Engineer: This site pairs a broad greasy surface with scattered acidic side chains, so a binder has to cover hydrocarbon while accommodating charge. The target is a bacterial PglD N-terminal domain-containing protein, and the binder is a nanobody, numbered sequentially along its chain.

Target: MNKINIVICGISDAAEIFYLATIESGLIVAGVVDDSMAGKKWLNFPVNEVASLKDNTKYDFIIIGDIDNCYELAKQLSDLSISDDMYQVCTGLTD

Starting nanobody: QVQLQESGGGLVQAGGSLRLSCAASGRTLSANIVGWFRQAPGKEREFVAAIAVRGGTPYDADSVKGRFAISRDNAKNTVYLQMNSLKPEDTAVYYCAAIRLRVPYEIFLLKLYWGQGTQVTVSS

Computed backbone of the complex, before any changes:
């Protein structure tokens, strides 16, 4: 079975637990995007701009790793014409 | 509906120890990772420690490495955070968190659950 490739979008202190959940589930972290960290490294991943996801399609799902800013990040993904089935808005928020 | 419940917080002198507990129920029983975050007044919430439910692999933040130990009792569905050599800067509300991540048949299902928090106060 092919491994599923995940991009983590948005780095916060909560992003690390999303990373851990990904690797412990047997999934691959294929990339990390965050505009404030672009050009730097996070957990030994090079961090790219969020907009890079428009040109790089080598991923299966996006985890929004910054829950405090999840609606803004979801809007950015939508503005890039990334299908809304590629990510979940605000995992962990309750209605 | 309570799915994560923390206990074991309180007031302790610097150098002392506390053990926090996080009891899981409902959907959090199928979590991949259970862990602890903390938030001190006026500061951002920060990762403390986590344990992989399958296999029991622990992960620690550098700020607590060697002082805190996370463990899990599978029979009780309870995760423990043993906190030793406590310092005043460990004072915070400690939150249990659980992540359930499933990808059945190309359906991405990620849910993060939070407990209500338990106060830890370390006096000098």
């Amino acid at each position: 079975m092919n491994k599923i490739n995940i991009v983590i979008c948005g780095i916060s202190d909560a992003a690390e637990i999303f990373y851990l959940a990904t690797i412990e589930s047997g999934l691959i972290v294929a990339g990390v995007v965050d505009d404030s960290m672009a050009g730097k490294k996070w957990l030994n991943f090079p961090v790219n701009e969020v907009a890079s996801l428009k040109d790089n399609t080598k991923y299966d799902f996006i985890i929004i790793g910054d829950i405090d800013n999840c609606y803004e990040l979801a809007k950015q993904l939508s503005d890039l014409s990334i299908s809304d089935d590629m990510y979940q808005v605000c995992t962990g928020l309750t209605d | 509906q309570v799915q994560l419940q923390e206990s074991g917080g309180g007031l302790v002198q610097a150098g002392g120890s506390l053990r926090l507990s996080c009891a899981a129920s409902g959907r959090t029983l199928s979590a991949n990772i259970v862990g602890w975050f903390r938030q001190a007044p006026g500061k951002e919430r920060e990762f403390v420690a986590a344990i992989a439910v399958r296999g029991g692999t622990p992960y620690d933040a550098d700020s607590v490495k060697g002082r805190f130990a996370i463990s899990r009792d599978n029979a009780k569905n309870t995760v423990y955070l043993q906190m030793n050599s406590l310092k005043p800067e460990d004072t915070a509300v400690y939150y249990c968190a659980a992540i359930r991540l499933r990808v059945p048949y190309e359906i991405f299902l990620l849910k993060l659950y939070w407990g209500q928090g338990t106060q830890v106060t370390v006096s000098s």

Analyst: Every structure and binding outcome here is a prediction from modelling, with nothing measured. The nanobody's CDRs and framework cover a target helix running from D13 to S25, while CDR3 also reaches the target's F61 and I63 on a strand. Each round mutates the reference, meaning the best design so far.

Engineer: Tell me whether I99W leaves binding better or worse than the reference.

Analyst: Far worse, by prediction. I99 in CDR3 rests on the target's I17, F18 and A21, whereas the tryptophan variant finds no reliable binding position. The indole is probably too bulky to fit against the helix.

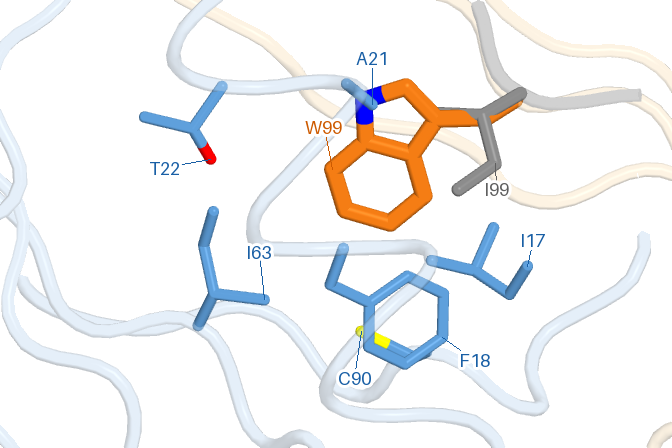
I99W is shown with the old side chain gray, the new one orange, and target residues including I17, F18 and A21 blue. Dashes in these pictures mark polar contacts in a single prediction; the text follows the consensus of the predictions, so the two can differ.

Engineer: Gain, loss or no change from L112R?

Analyst: No real change is predicted. L112 in CDR3 touches the target's F18 and I67. Arginine keeps I67 and leaves F18, reaching A14, a salt bridge with D68 and a backbone hydrogen bond with L93. Elsewhere, the binder's N32 loses its hydrogen bond. The gains and losses seem to cancel, so L112 stays.

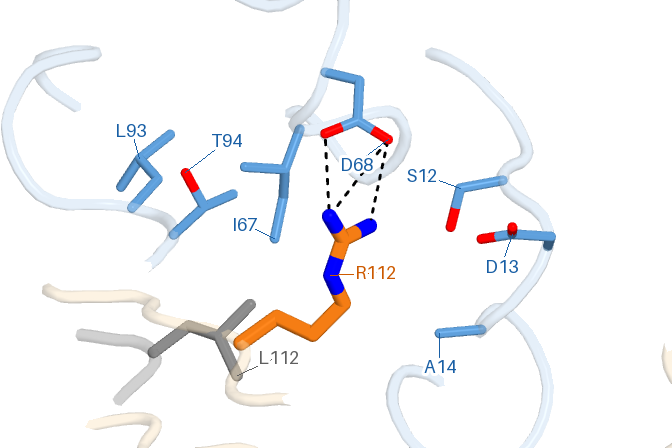
L112R is shown with the target's A14, I67, D68 and L93.

Engineer: Is L101I predicted to strengthen or weaken binding?

Analyst: Predicted to strengthen it, so I101 joins the reference. This CDR3 side chain moves from the target's L27 to A21 and S25 at the helix end. Isoleucine branches closer to the backbone, which may suit that surface better without adding size.

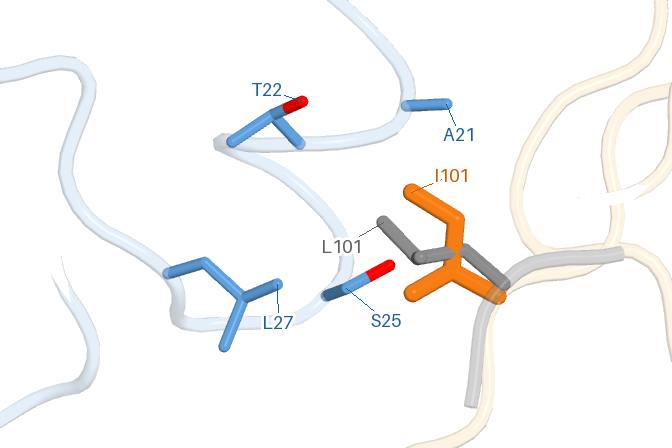
L101I is shown with the target's A21, S25 and L27.

Engineer: Help me understand the effect of Y59F on recognition of the target.

Analyst: Predicted recognition suffers. Y59, beside CDR2, lies on the target's L20 and E24 and hydrogen-bonds to E24. Phenylalanine retains only L20. In this setting the hydroxyl appears useful as a partner for the acid.

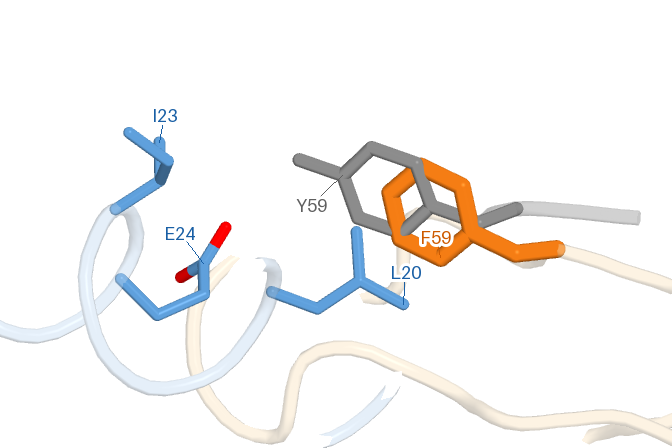
Y59F is shown with the target's L20, I23 and E24.

Engineer: Does I33V/Y59D/I99V make this a weaker binder?

Analyst: No, a stronger one in the model, and all three carry forward. V33 in CDR1 still covers the target's I17, L20 and A21, and V99 still covers I17, F18 and A21. D59 gives up L20 and E24 and sits by E16, an awkward like-charge pairing. The binder's N32 gains contact with A21, so perhaps the smaller valines let the helix settle closer, but no mutation is isolated.

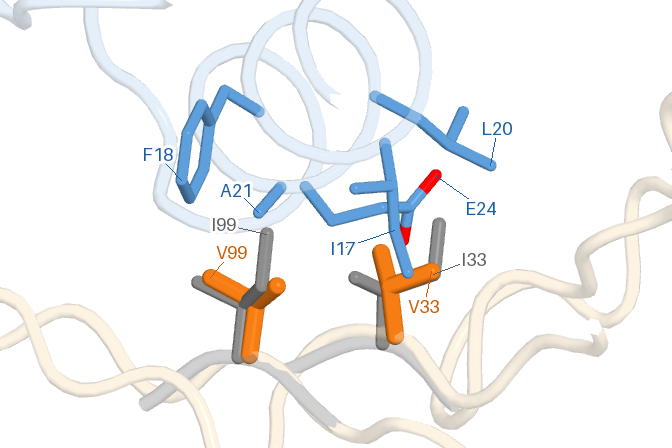
I33V and I99V are shown with the target's I17, F18, L20 and A21.

Engineer: Is binding better or worse with G55A/A97S/F108R/L110F?

Analyst: Predicted to be far worse. In CDR3, F108 covers the target's I6, F61 and I63, which arginine abandons for a hydrogen bond to the D85 backbone. F110 keeps I63 but swaps F18 and T91 for C90. A55 adds a backbone hydrogen bond to E24, and position 97 still only grazes I17. Lost hydrophobic cover is a plausible cause.

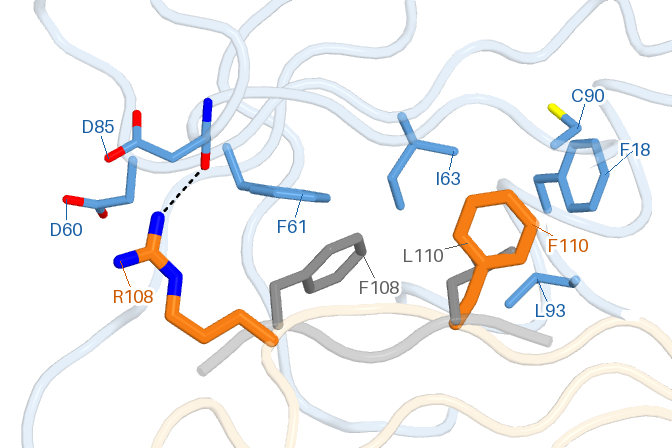
L110F and F108R are shown with the target's F18, F61, I63, D85 and C90.

Engineer: Gain, loss or no change from A50Q/I101T/F108Y?

Analyst: A large predicted loss, with no dependable complex to inspect. In the reference, A50 in CDR2 skims the target's I17 and L20, I101 meets A21 and S25, and F108 covers the strands. Each mutation brings a polar group to a largely nonpolar surface, which may be costly, though their effects cannot be separated.

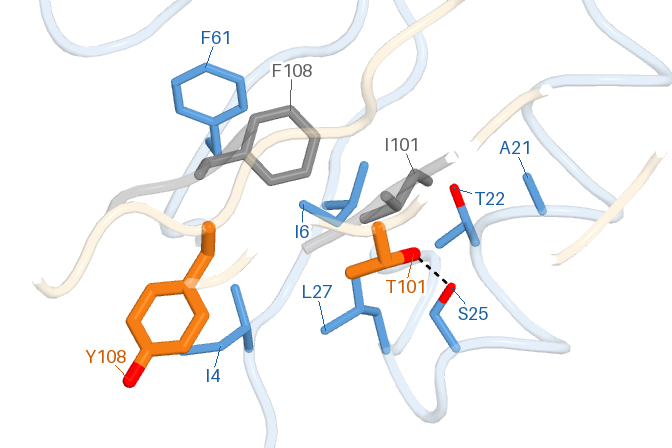
F108Y and I101T are shown with the target's I6, A21, S25 and F61.

Engineer: Is N32T/G35R/V99I/L109F predicted to strengthen or weaken binding?

Analyst: To weaken it greatly, leaving the binding position uncertain. N32 in CDR1 had hydrogen-bonded to the target's S25, while G35 and L109 only brushed I17 and Q88. The starting design accommodates I99, so I suspect G35R more: it puts a long, charged side chain beside the helix where there was none. That remains an inference.

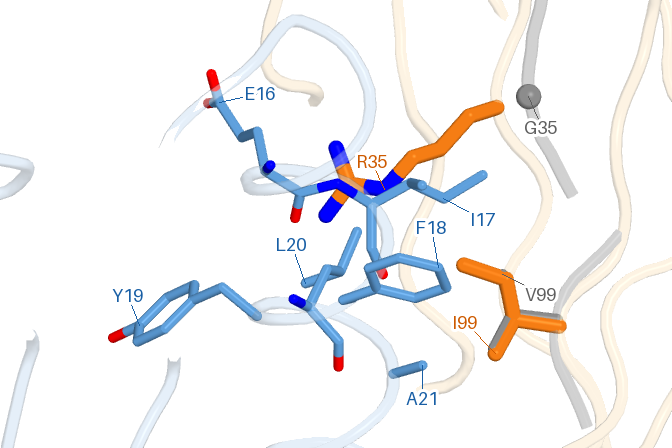
V99I and G35R are laid onto the earlier design's pose, with the target's E16, I17, F18 and A21.

Engineer: How does L112D affect recognition?

Analyst: It suffers badly in the prediction, and no credible complex emerges. L112 now lies against the target's F18 and G92. Aspartate removes that greasy contact and brings negative charge toward a region containing D68 and D95. Since arginine was tolerated earlier, the sign of the charge probably matters.

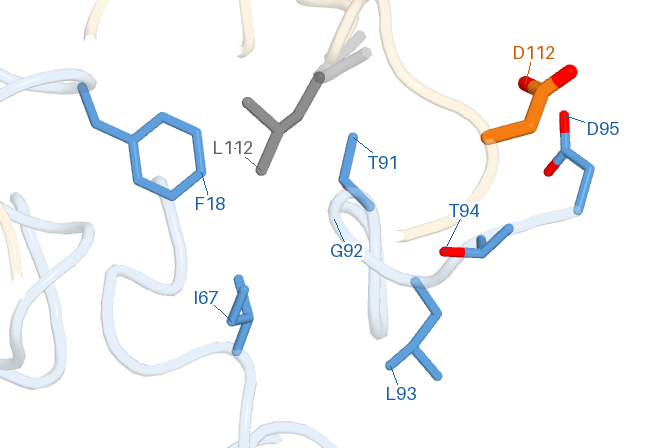
L112D is laid onto the earlier design's pose, with the target's F18, I67, G92 and D95.

Engineer: Does A52R/F108L make this a weaker binder?

Analyst: No, predicted binding is about unchanged, and the reference stands. R52 in CDR2 touches the target's E24, as alanine did, without forming a salt bridge. L108 loses I6 but holds F61 and I63, suggesting that this position can do without an aromatic ring.

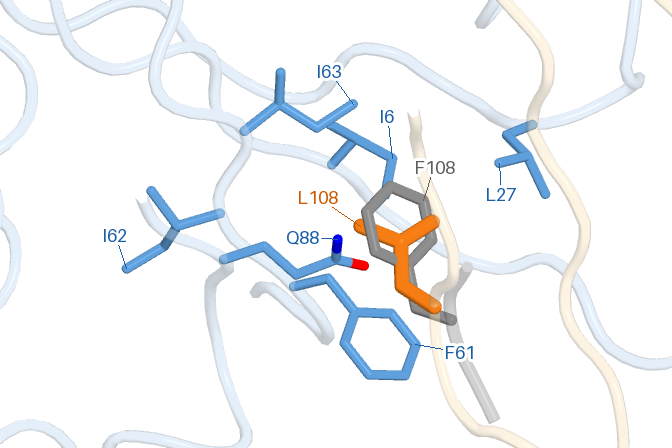
F108L is shown with the target's I6, F61 and I63.

Engineer: Tell me whether N32D/I51N/G55N/D59Y leaves binding better or worse.

Analyst: Far worse, the model says. D32 loses the contact with the target's A21 and the hydrogen bond to S25. N51 and N55 lose even the light touches on L20 and E24. Y59 returns to L20, but without its earlier hydrogen bond. An acid at 32, near the target's E24, may be unwelcome, although the blame could be shared.

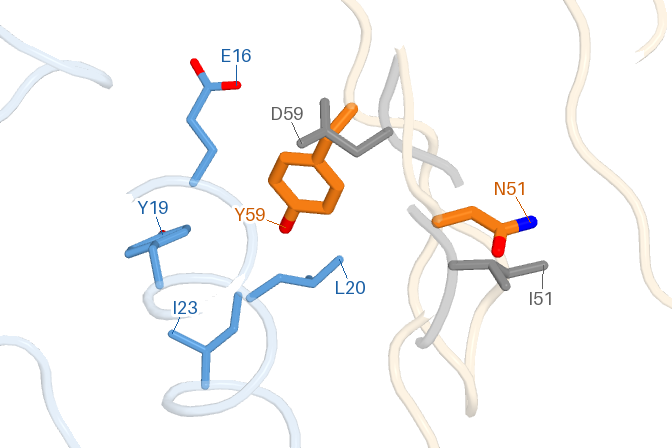
D59Y and I51N are shown with the target's E16, L20 and I23.

Engineer: Gain, loss or no change from A50S/V99L/F108L?

Analyst: A predicted loss. S50 still only skims the helix, L99 meets the same target residues as valine, and L108 again loses I6. Further along CDR3, L110 lets go of the target's T91, and L112 of F18. F108L was tolerated alongside A52R, so I lean toward the changes at 50 or 99 unsettling the fit.

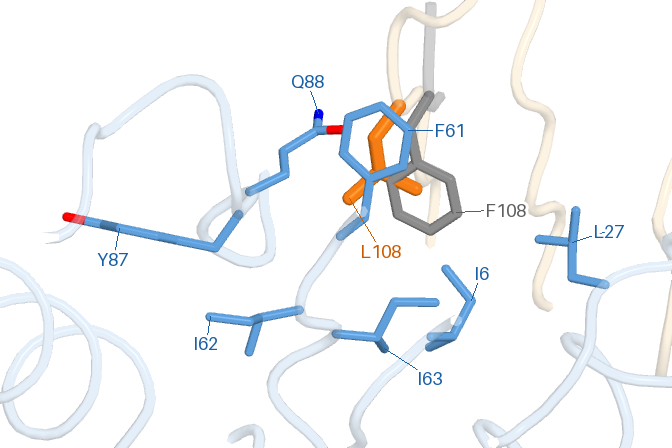
F108L is shown with the target's I6, F61, I63 and Q88.

Engineer: Is N32L/K111T/L112Q predicted to strengthen or weaken binding?

Analyst: Predicted to weaken it. L32 loses the target's A21 and S25, and Q112 trades F18 and G92 for I67. T111, replacing a lysine that hardly reached T91, hydrogen-bonds to the T94 backbone. The whole binder shifts, and its framework R45 loses a salt bridge to D68 while its R27 gains one to D95. The new polar contacts apparently fail to compensate.

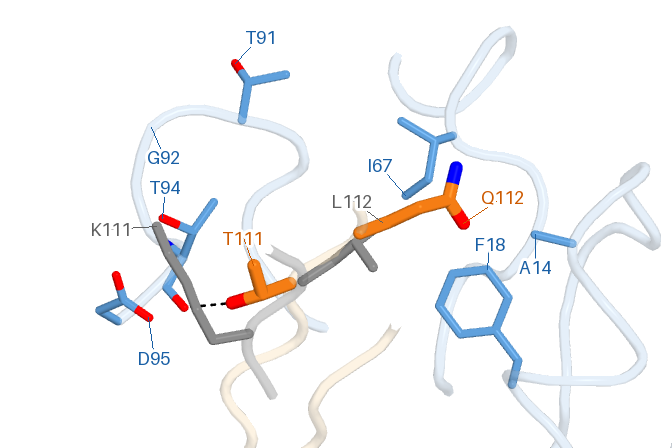
L112Q and K111T are shown with the target's F18, I67, G92 and T94.

Engineer: What does G55K do to recognition?

Analyst: Recognition is predicted to suffer. G55 in CDR2 just brushes the target's E24. Lysine rests against that acid without forming a salt bridge, and the binder's R45 loses its bridge to D68. The local contacts do not explain the decline, but placing opposite charges nearby is no guarantee of pairing.

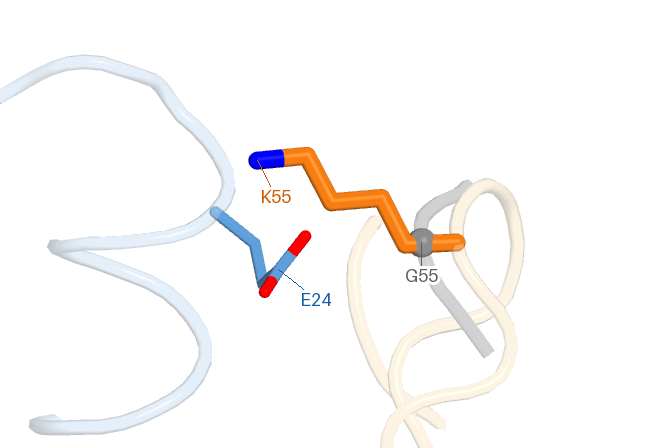
G55K is shown with the target's E24.

Engineer: Does A52R/R54I/I107R/F108L make this a weaker binder?

Analyst: No, it is computed to be stronger and becomes the reference. R52 now spreads across the target's L20, I23 and E24. I54 turns a glancing contact with E24 into packing and a backbone hydrogen bond. R107 only grazes F61, and L108 holds F61 and I63. A52R/F108L alone was neutral, so adding R54I/I107R makes the difference, plausibly by seating CDR2 better.

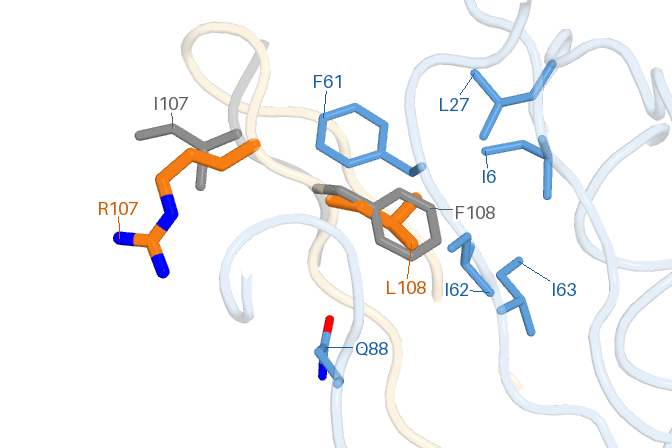
F108L and I107R are shown with the target's I6, F61 and I63.

Engineer: Is binding better or worse with G55S/D59F?

Analyst: Better, by prediction, and both are kept. S55 retains the backbone hydrogen bond to the target's E24 and adds one through its hydroxyl, while the binder's R52 now forms a salt bridge there. F59 covers L20 and removes the like charge beside E16. Phenylalanine lost to tyrosine earlier, but with E24 now partnered by other residues, a plain ring may suffice.

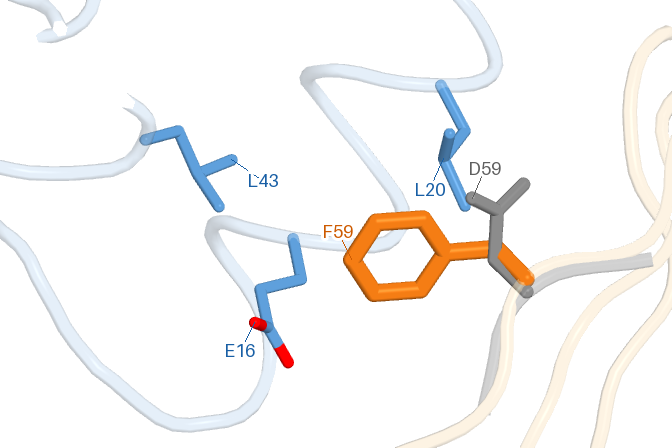
D59F is shown with the target's E16, L20 and L43.

Engineer: Gain, loss or no change from F59Q/L108Q/L109T/L110F?

Analyst: A predicted loss. Q59 still meets the target's L20, but Q108 loses I63, and T109 loses the backbone hydrogen bond to Q88. F110 trades T91 for F61. Polar amides on greasy surfaces are a likely cost, though no single mutation can be blamed.

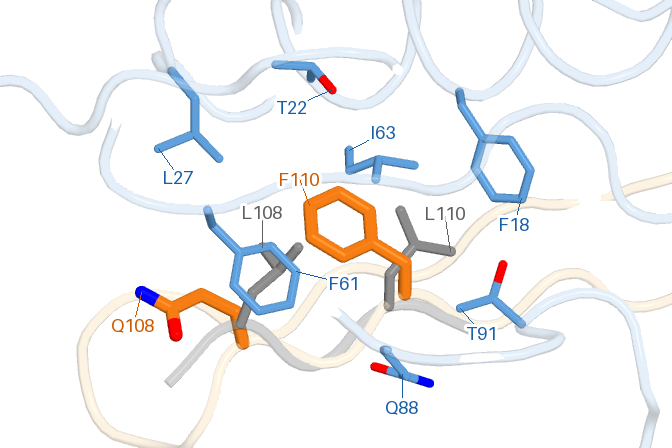
L110F and L108Q are shown with the target's F18, F61, I63 and Q88.

Engineer: Which design comes out best overall?

Analyst: The one carrying I33V/A52R/R54I/G55S/Y59F/I99V/L101I/I107R/F108L. It has a confidently modelled interface and is predicted to bind far better than the start.

Final nanobody: QVQLQESGGGLVQAGGSLRLSCAASGRTLSANVVGWFRQAPGKEREFVAAIRVISGTPFDADSVKGRFAISRDNAKNTVYLQMNSLKPEDTAVYYCAAVRIRVPYERLLLKLYWGQGTQVTVSS

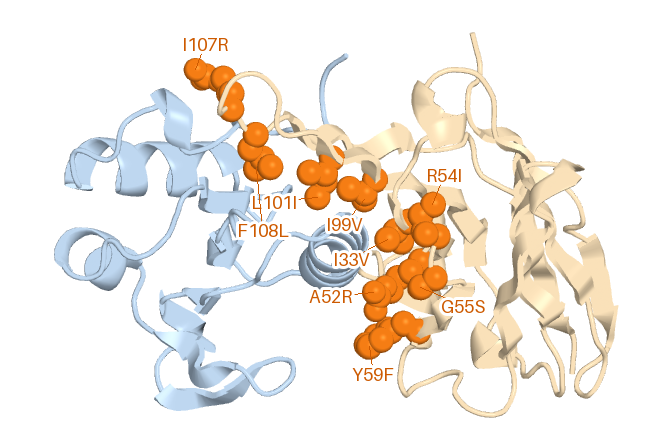
The whole final complex is shown with the target pale blue, the binder pale orange, and side chains that differ from the start as orange spheres.

Engineer: So what does this target want from a binder?

Analyst: The predictions favor compact hydrophobic side chains against the target's I17, F18, L20 and A21, supplied by the binder's V33, V99 and I101, with F37 and F59 alongside. The binder's L108, L110 and L112 extend that cover over F61, I63, F18 and I67, while backbone hydrogen bonds from 109 and 110 hold Q88.

Around this core, the models favor well-placed partners for the acids. The target's E24 pairs with R52, S55 and the I54 backbone, D13 and D68 with R45, and D95 with K111.

They argue against tryptophan at 99, aspartate at 112 and lysine at 55. Less certainly, since these came in groups, they discourage replacing N32, enlarging G35 or A50, putting phenylalanine at 110, or making 108 polar.